Designing a minibinder against a Catonella Stage 0 sporulation protein A homolog

The target, possibly a single domain of this protein: MKILHLEDSASKHSEIRSVLLSCGINSDDIVWVTNLTDGIDKIKEAAEKGEHFDLAITDMYYPVEPGGYEEKDTGDKFVEFVKSEGLKLPVIICSSVNIKDGSVLDCVWFSPLSNWEMELRALVEELK

The starting design, a minibinder of three helices: QPLTLAELEEIARRGRRIGNFLFRFYSALGDKRRARATRRFFRRFFAAVQDYFDRMLAAGNEEYREFYYRLNR

The two are predicted to dock like this:
């Protein structure tokens, strides 16, 4: 199961990665990018090789370009890219802001006050 | 007597730990019914945690306000 993780925070990536590894996802199957452009490029690179991602996990607030400033709607731009390209790629929004978006697989609120670990684990297990 | 933010965070942390142990256990057993029931129970539990946070925020509690701004930058 190949997973794309769009997240500019190394510590948040590390926590989410730990849950994915505990679900039996291979380390080599987790592709971490810190901006939208690199995420789109990874999807295009996989398609060129006849491969695909099975899941994308995206934050909301991260840079569009490498080295750019964080923007509040970058995750929405990623979701729009997936839709506009007609990709059969499940998307989970995993954000510190409690977001509802019916157009994605699910939204997981990443907070010390939420059950984000169990919700993420359940979604991944369902897709396996 | 109202809960401090630290007490609420600890309740959430312990709830998350217990919920994950039960969910993983029932999943390992292949008991999908109990795994789903665990997930539903903890969804309600964390809905109550969120509701308490929202009430304290609406009441103007400074500790809860500071935490809110930290989460939302």
């Amino acid at each position: 199961m190949k997973i794309l993780h769009l997240e500019d925070s190394a510590s948040k990536h590390s926590e989410i990665r730990s849950v994915l590894l505990s679900c039996g996802i291979n380390s080599d199957d987790i592709v971490w990018v810190t901006n939208l452009t690199d995420g789109i490029d990874k999807i295009k690179e996989a398609a060129e090789k006849g491969e695909h991602f099975d899941l994308a996990i995206t934050d909301m607030y991260y840079p569009v370009e490498p080295g750019g400033y964080e923007e509040k709607d970058t995750g929405d731009k990623f979701v729009e890219f997936v839709k506009s390209e007609g990709l059969k790629l499940p998307v989970i929004i995993c954000s510190s802001v409690n977001i509802k978006d019916g157009s994605v697989l699910d939204c997981v609120w990443f907070s010390p006050l939420s059950n984000w670990e169990m919700e993420l684990r359940a979604l991944v297990e369902e897709l396996k | 007597q109202p809960l401090t933010l630290a007490e609420l965070e600890e309740i959430a942390r312990r709830g998350r730990r217990i919920g994950n142990f039960l969910f993983r256990f029932y999943s390992a057993l292949g008991d999908k019914r109990r795994a789903r029931a665990t997930r539903r129970f903890f969804r309600r539990f964390f809905a109550a945690v969120q509701d308490y946070f929202d009430r304290m925020l609406a009441a103007g509690n400074e500790e809860y306000r500071e935490f809110y701004y930290r989460l939302n930058r």

The site centres on the target loop from S111 to N115 and the helix after it, which presents M118, E119, R121 and A122. Binder helices 1 and 2 cover both, helix 3 meets the loop, and the binder's tail reaches target Y61 and E70. Residues numbered above 73 always belong to the target; lower numbers are the binder's unless marked otherwise.

All structures and outcomes here come from computation, not from experiment. Each mutant is made from the running best and compared with it, and its replacements are dropped unless it takes over.

1. F67M raises predicted affinity and becomes the running best. On helix 3, methionine lies against target P112 and L113 just as phenylalanine did, while binder Q50 gains a hydrogen bond to N98 and L71 meets S111. The flexible side chain may let the helices settle more closely.

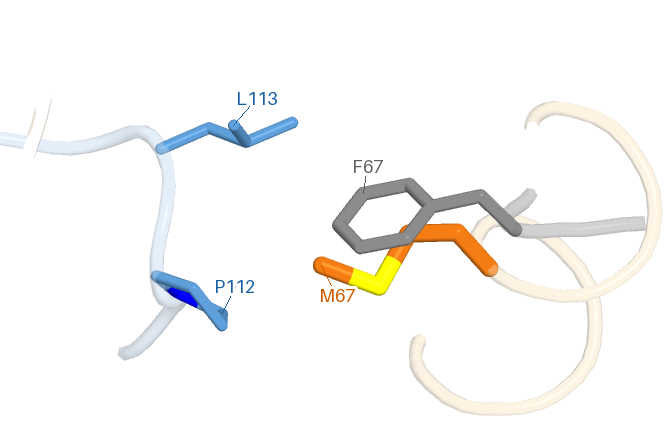
F67M beside target P112 and L113, with the old side chain gray, the new one orange and target residues blue. The close-ups each come from a single predicted structure, whose polar contacts are dashed; some don't hold up in repeat predictions, and the text doesn't count them.

2. R43Q+F53L ranks lower. On helix 2, a salt bridge to target E119 becomes a neutral hydrogen bond. Leucine at 53 still touches L113, but binder M67 loses both P112 and L113. Either replacement could be responsible.

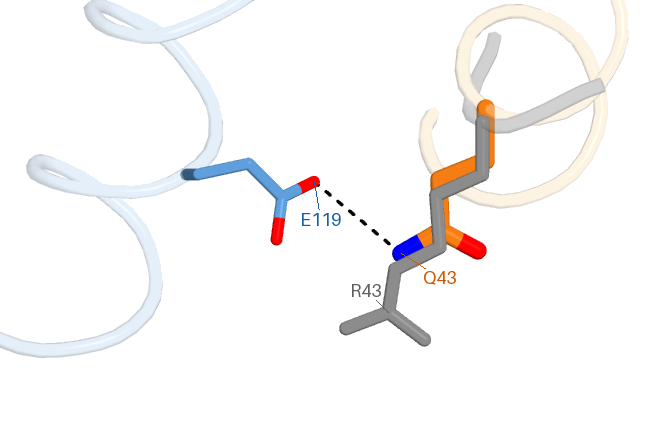
R43Q with target E119.

3. With R43Y+M67V, the modelled interface deteriorates. Tyrosine gives up the salt bridge to target E119, and valine seems too short to reach P112 and L113. The Q50 bond to N98 and the L71 contacts with S96 and S111 disappear too.

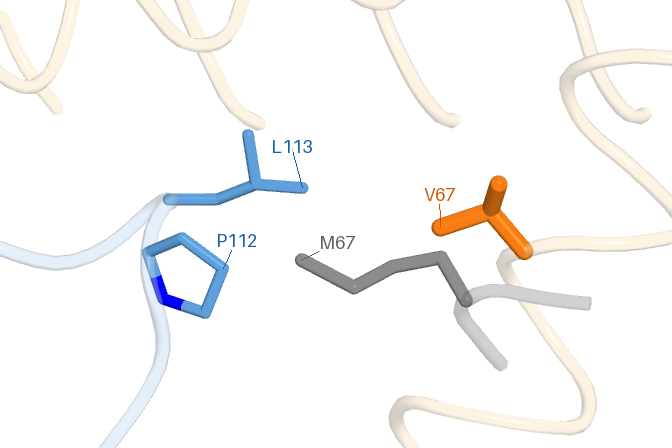
M67V with target P112 and L113.

4. R39N is inferior by the score. From helix 2, arginine lies across target M118, E119 and A122, forming salt bridges with E119 and E126. Asparagine keeps only M118, which binder N20 and F23 both lose. Reduced coverage of the target helix probably contributes.

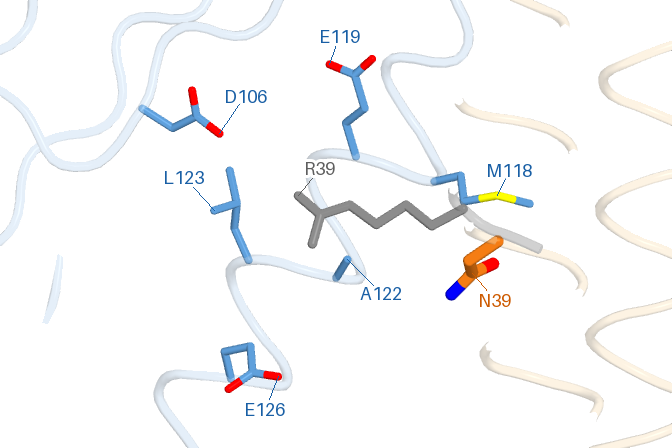
R39N with target M118, E119, A122 and E126.

5. Predicted affinity falls sharply for N20L+F46N. In the running best, N20 on helix 1 rests against target E117 and M118, and F46 on helix 2 covers L113 through N115. The mutant cannot be placed reliably on the target, so its contacts offer no explanation.

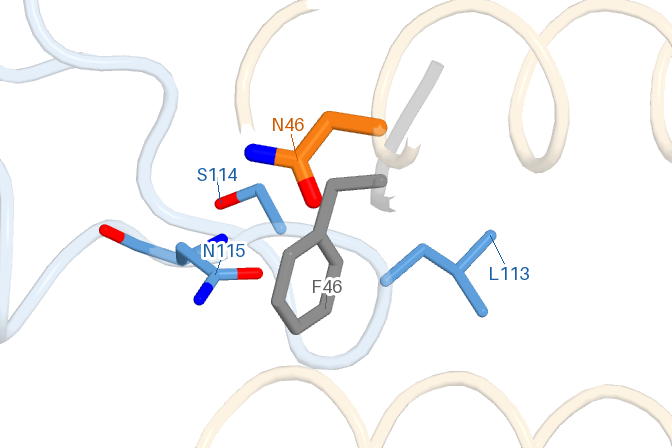
F46N with target L113, S114 and N115.

6. R39W ranks worse. Tryptophan still covers target M118, E119 and A122 but forms neither salt bridge, and helix 1 loses contacts through N20 and F23. Binder D54 gains a salt bridge to K100. Bulk at 39 apparently does not substitute for a polar link to E119.

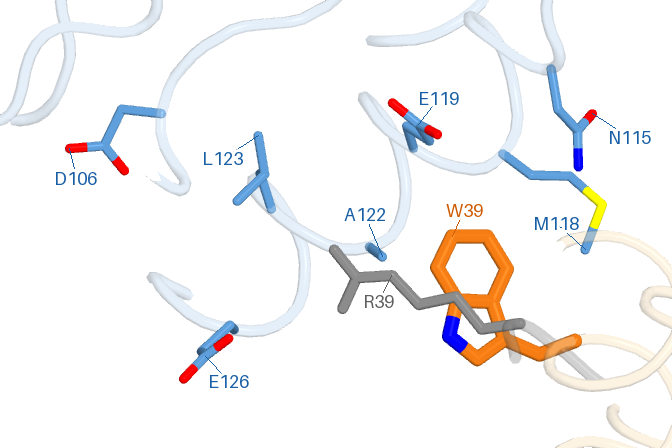
R39W with target M118, E119, A122 and E126.

7. L8I+R39K+F46W ranks far lower. Lysine keeps the salt bridge to target E119 but not E126, and tryptophan touches the same loop residues as phenylalanine. However, position 8 on helix 1 loses L113, as do binder A12 and V49, suggesting that the hydrophobic pocket around this leucine has loosened.

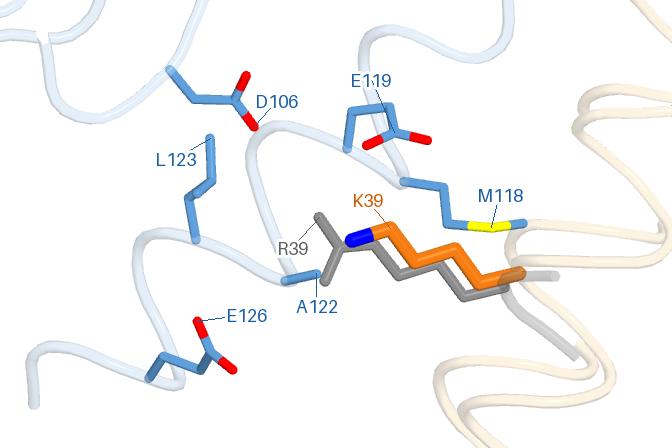
R39K with target M118, E119, A122 and E126.

8. The modelled interface deteriorates markedly with R24K+F42M+R73K. Methionine on helix 2 preserves the contact with target M118, but neither lysine finds a stable partner. Position 24 leaves R121, and the tail releases target Y61 and E70. Conserving charge does not conserve these contacts, though the blame cannot be divided.

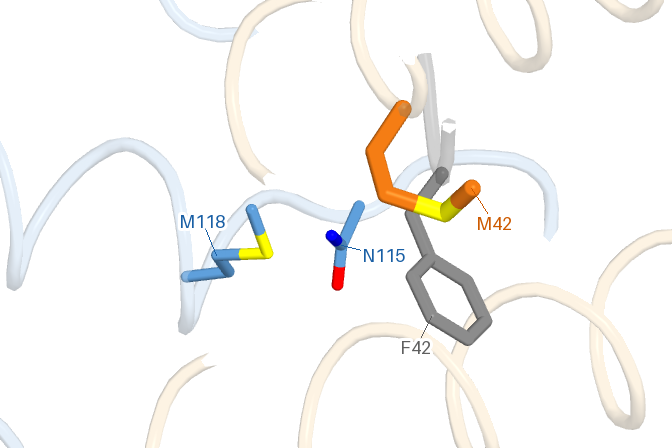
F42M with target N115 and M118.

9. Q50D+M67R is much inferior by the score. On helix 2, the shorter aspartate loses the hydrogen bond to target N98 and only grazes W109. Arginine leaves P112 and L113, a nonpolar patch that probably suits a charge poorly, and binder L71 detaches as well.

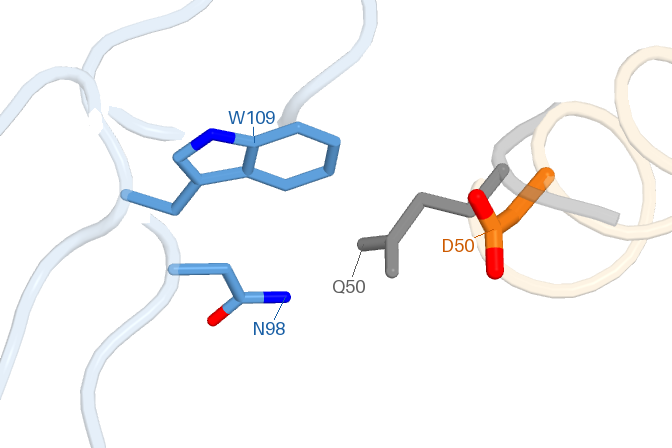
Q50D with target N98 and W109.

10. R16V alone makes predicted affinity fall steeply. From helix 1, arginine hydrogen-bonds to the backbone of target P112 and S114, whereas valine merely touches N115. Binder N20 and F23 also lose contacts. A long donor reaching the loop's carbonyls appears to anchor this helix.

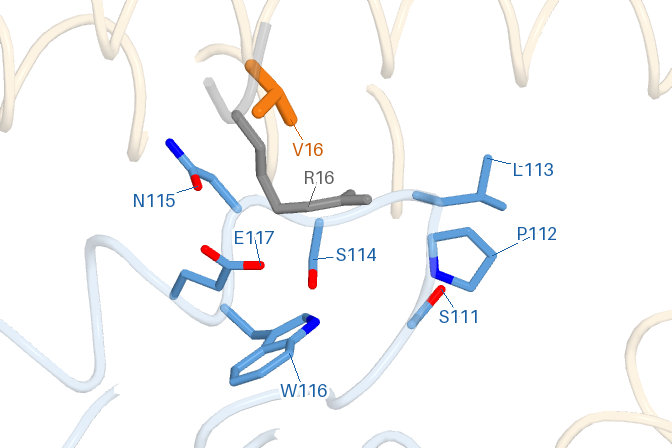
R16V with the target segment from S111 to E117.

11. L8A+G19A+F53I ranks much worse. Alanine at 8 no longer reaches target L113, while alanine at 19, also on helix 1, only brushes N115 and M118. Isoleucine retains L113, but binder V49 loses it, F42 loses M118 and Q50 loses N98. Trimming the pocket is a plausible cause.

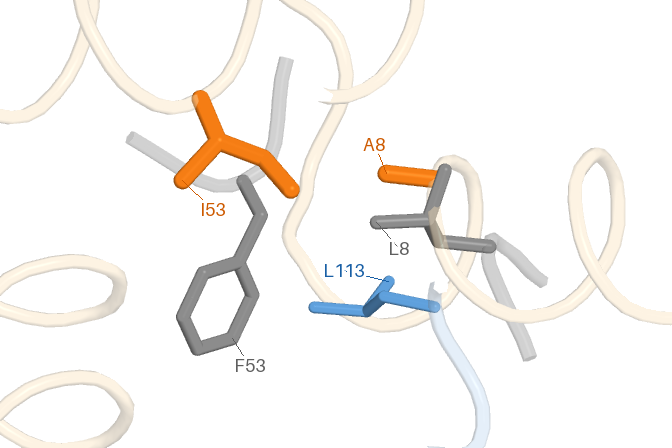
F53I and L8A around target L113.

12. For Q50E+L71K, predicted affinity falls. Glutamate makes only marginal contact with target N98 and W109. On helix 3, leucine had rested on S111 and made a backbone hydrogen bond to S96; lysine does neither. With both links weakened together, their effects cannot be separated.

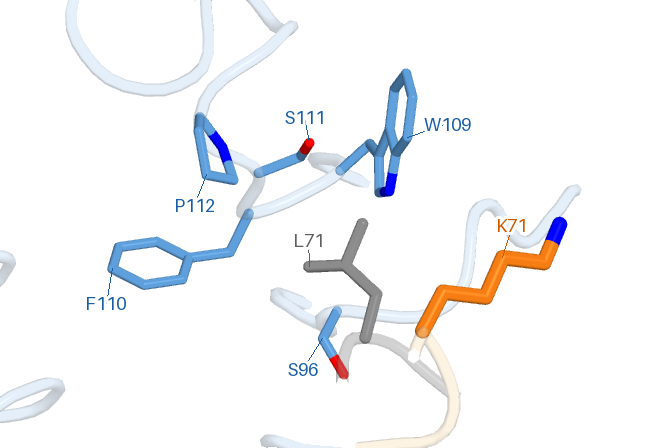
L71K with target S96, W109 and S111.

13. L8F+F46H+L71A is far inferior by the score. Phenylalanine at 8 keeps target L113. Histidine bonds to the L113 backbone but packs only against S114, and alanine scarcely reaches S96. Binder R16 also loses its S114 bond. The new hydrogen bond seems poor compensation for these losses.

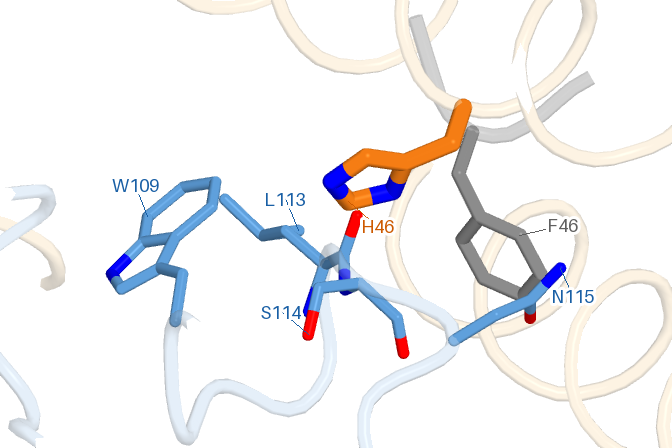
F46H with target L113, S114 and N115.

14. R39H+Q50E ranks higher, and both replacements enter the running best. Histidine gives up arginine's salt bridges but lies against target M118 and E119 and hydrogen-bonds to the latter. Glutamate now holds N98 and W109 and, along with binder D54, forms a salt bridge to K100. Neither replacement is tested alone, but Q50E's different behaviour beside L71K suggests that context matters.

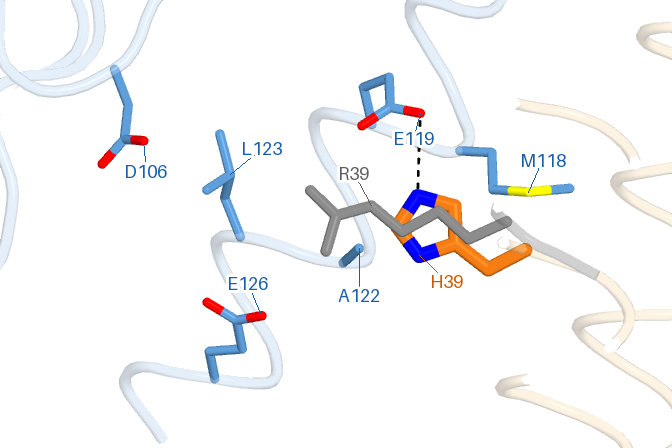
R39H with target M118, E119, A122 and E126.

15. With E50K+F53V+R73A, the modelled interface deteriorates badly. Lysine puts a positive charge near target K100, and both salt bridges there vanish, along with the N98 bond. Valine hardly reaches L113, and alanine releases target Y61 and E70. Any of the three could contribute.

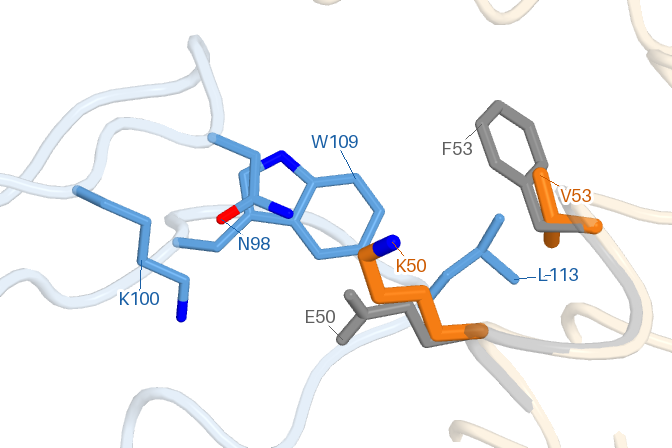
E50K and F53V with target N98, K100, W109 and L113.

16. F46S+R73H ranks far worse. Serine leaves only a glancing contact with target N115 where the ring covered three loop residues. Histidine loses the salt bridge to target E70 and just skims target Y61 and K72. Both replacements shrink the contact surface, a likely reason for the drop.

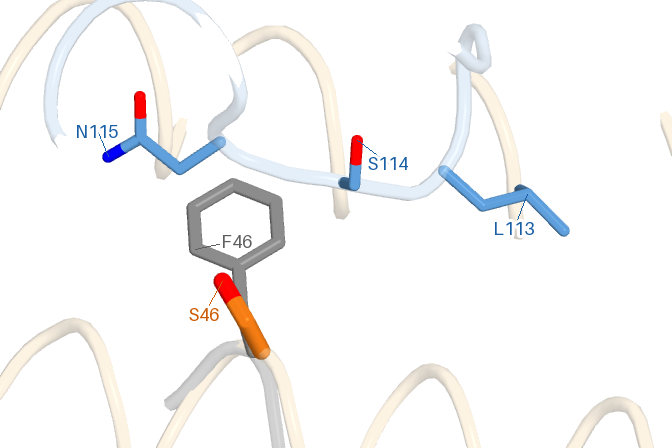
F46S with target L113, S114 and N115.

17. F53Y+D54L+E66R is superior by the score, and all three join the running best. Tyrosine keeps target L113 and adds W109, while binder N20 regains M118 and bonds to R121. Neither L54 on helix 2 nor R66 on helix 3 has a lasting target contact, and both K100 salt bridges are lost, so these appear dispensable. The broader aromatic contact may explain the gain, but it is not isolated.

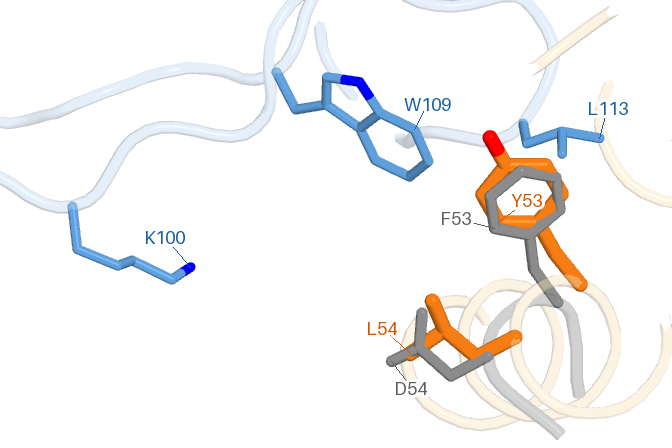
F53Y and D54L with target K100, W109 and L113.

18. Predicted affinity falls substantially with R43H+E50Q+L71I. Histidine hydrogen-bonds to target E119, which R43 by now only grazes. Glutamine keeps W109 but loses N98, and isoleucine keeps the backbone bond to S96 without packing against S96 or S111. Binder R16 loses its S114 bond, so the cost may be spread along the loop.

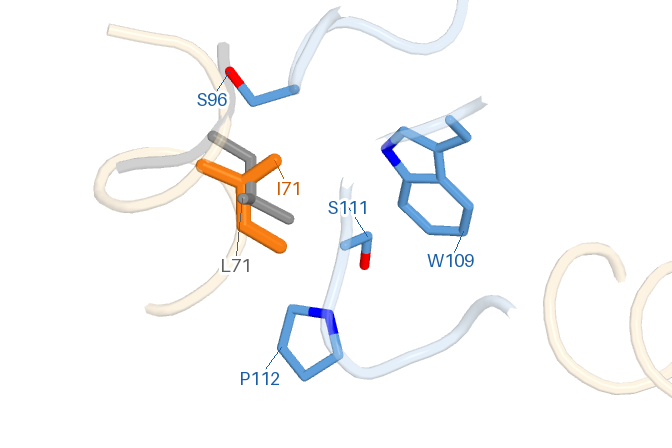
L71I with target S96, W109, S111 and P112.

19. F42T ranks lower. Threonine still touches target M118 and adds N115, but binder N20 loses M118 and its bond to R121. The aromatic ring may help position helix 1 as well as cover the methionine.

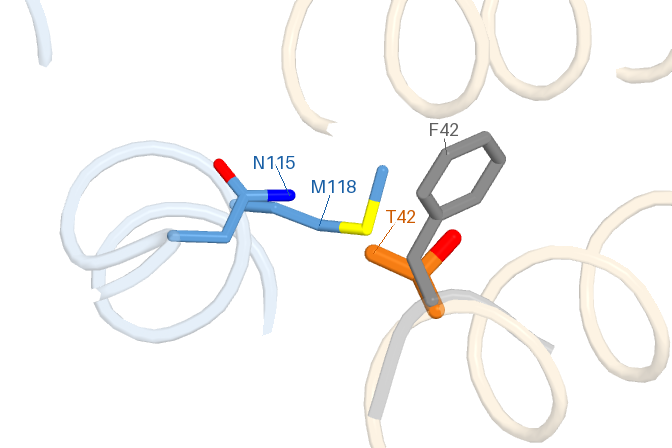
F42T with target N115 and M118.

The overall best is mutant 17, which carries R39H+Q50E+F53Y+D54L+E66R+F67M. It ranks far higher than the start, and its interface is predicted with confidence.

Its sequence: QPLTLAELEEIARRGRRIGNFLFRFYSALGDKRRARATHRFFRRFFAAVEDYYLRMLAAGNEEYRRMYYRLNR

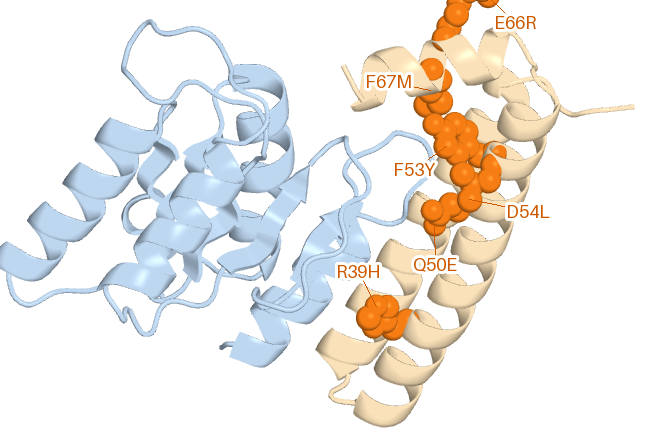
The final complex, with the target pale blue, the binder pale orange and side chains that differ from the start as orange spheres.

The predictions favor enclosing target L113 with binder L8, A12, F46, V49, Y53 and M67, and bonding to the loop backbone through R16. They favor phenylalanine at 46, an aromatic ring at 53 and a long nonpolar side chain at 67. On the target helix, F23 and F42 cover M118, N20 bonds to R121, and histidine at 39 supplies a polar link to E119. At the edges, the preferred arrangement has glutamate at 50 against N98 and W109, leucine at 71 against S96 and S111, and arginine at 73 against target Y61 and E70.

The clearest things to avoid, from single replacements, are valine at 16, threonine at 42, and asparagine or tryptophan at 39. Shrinking the pocket around L113, placing lysine near K100, and replacing F46, L71 or R73 also look unfavorable, although that evidence comes only from combined mutants. Overall, the models favor close packing and well-placed hydrogen bonds over simply accumulating salt bridges.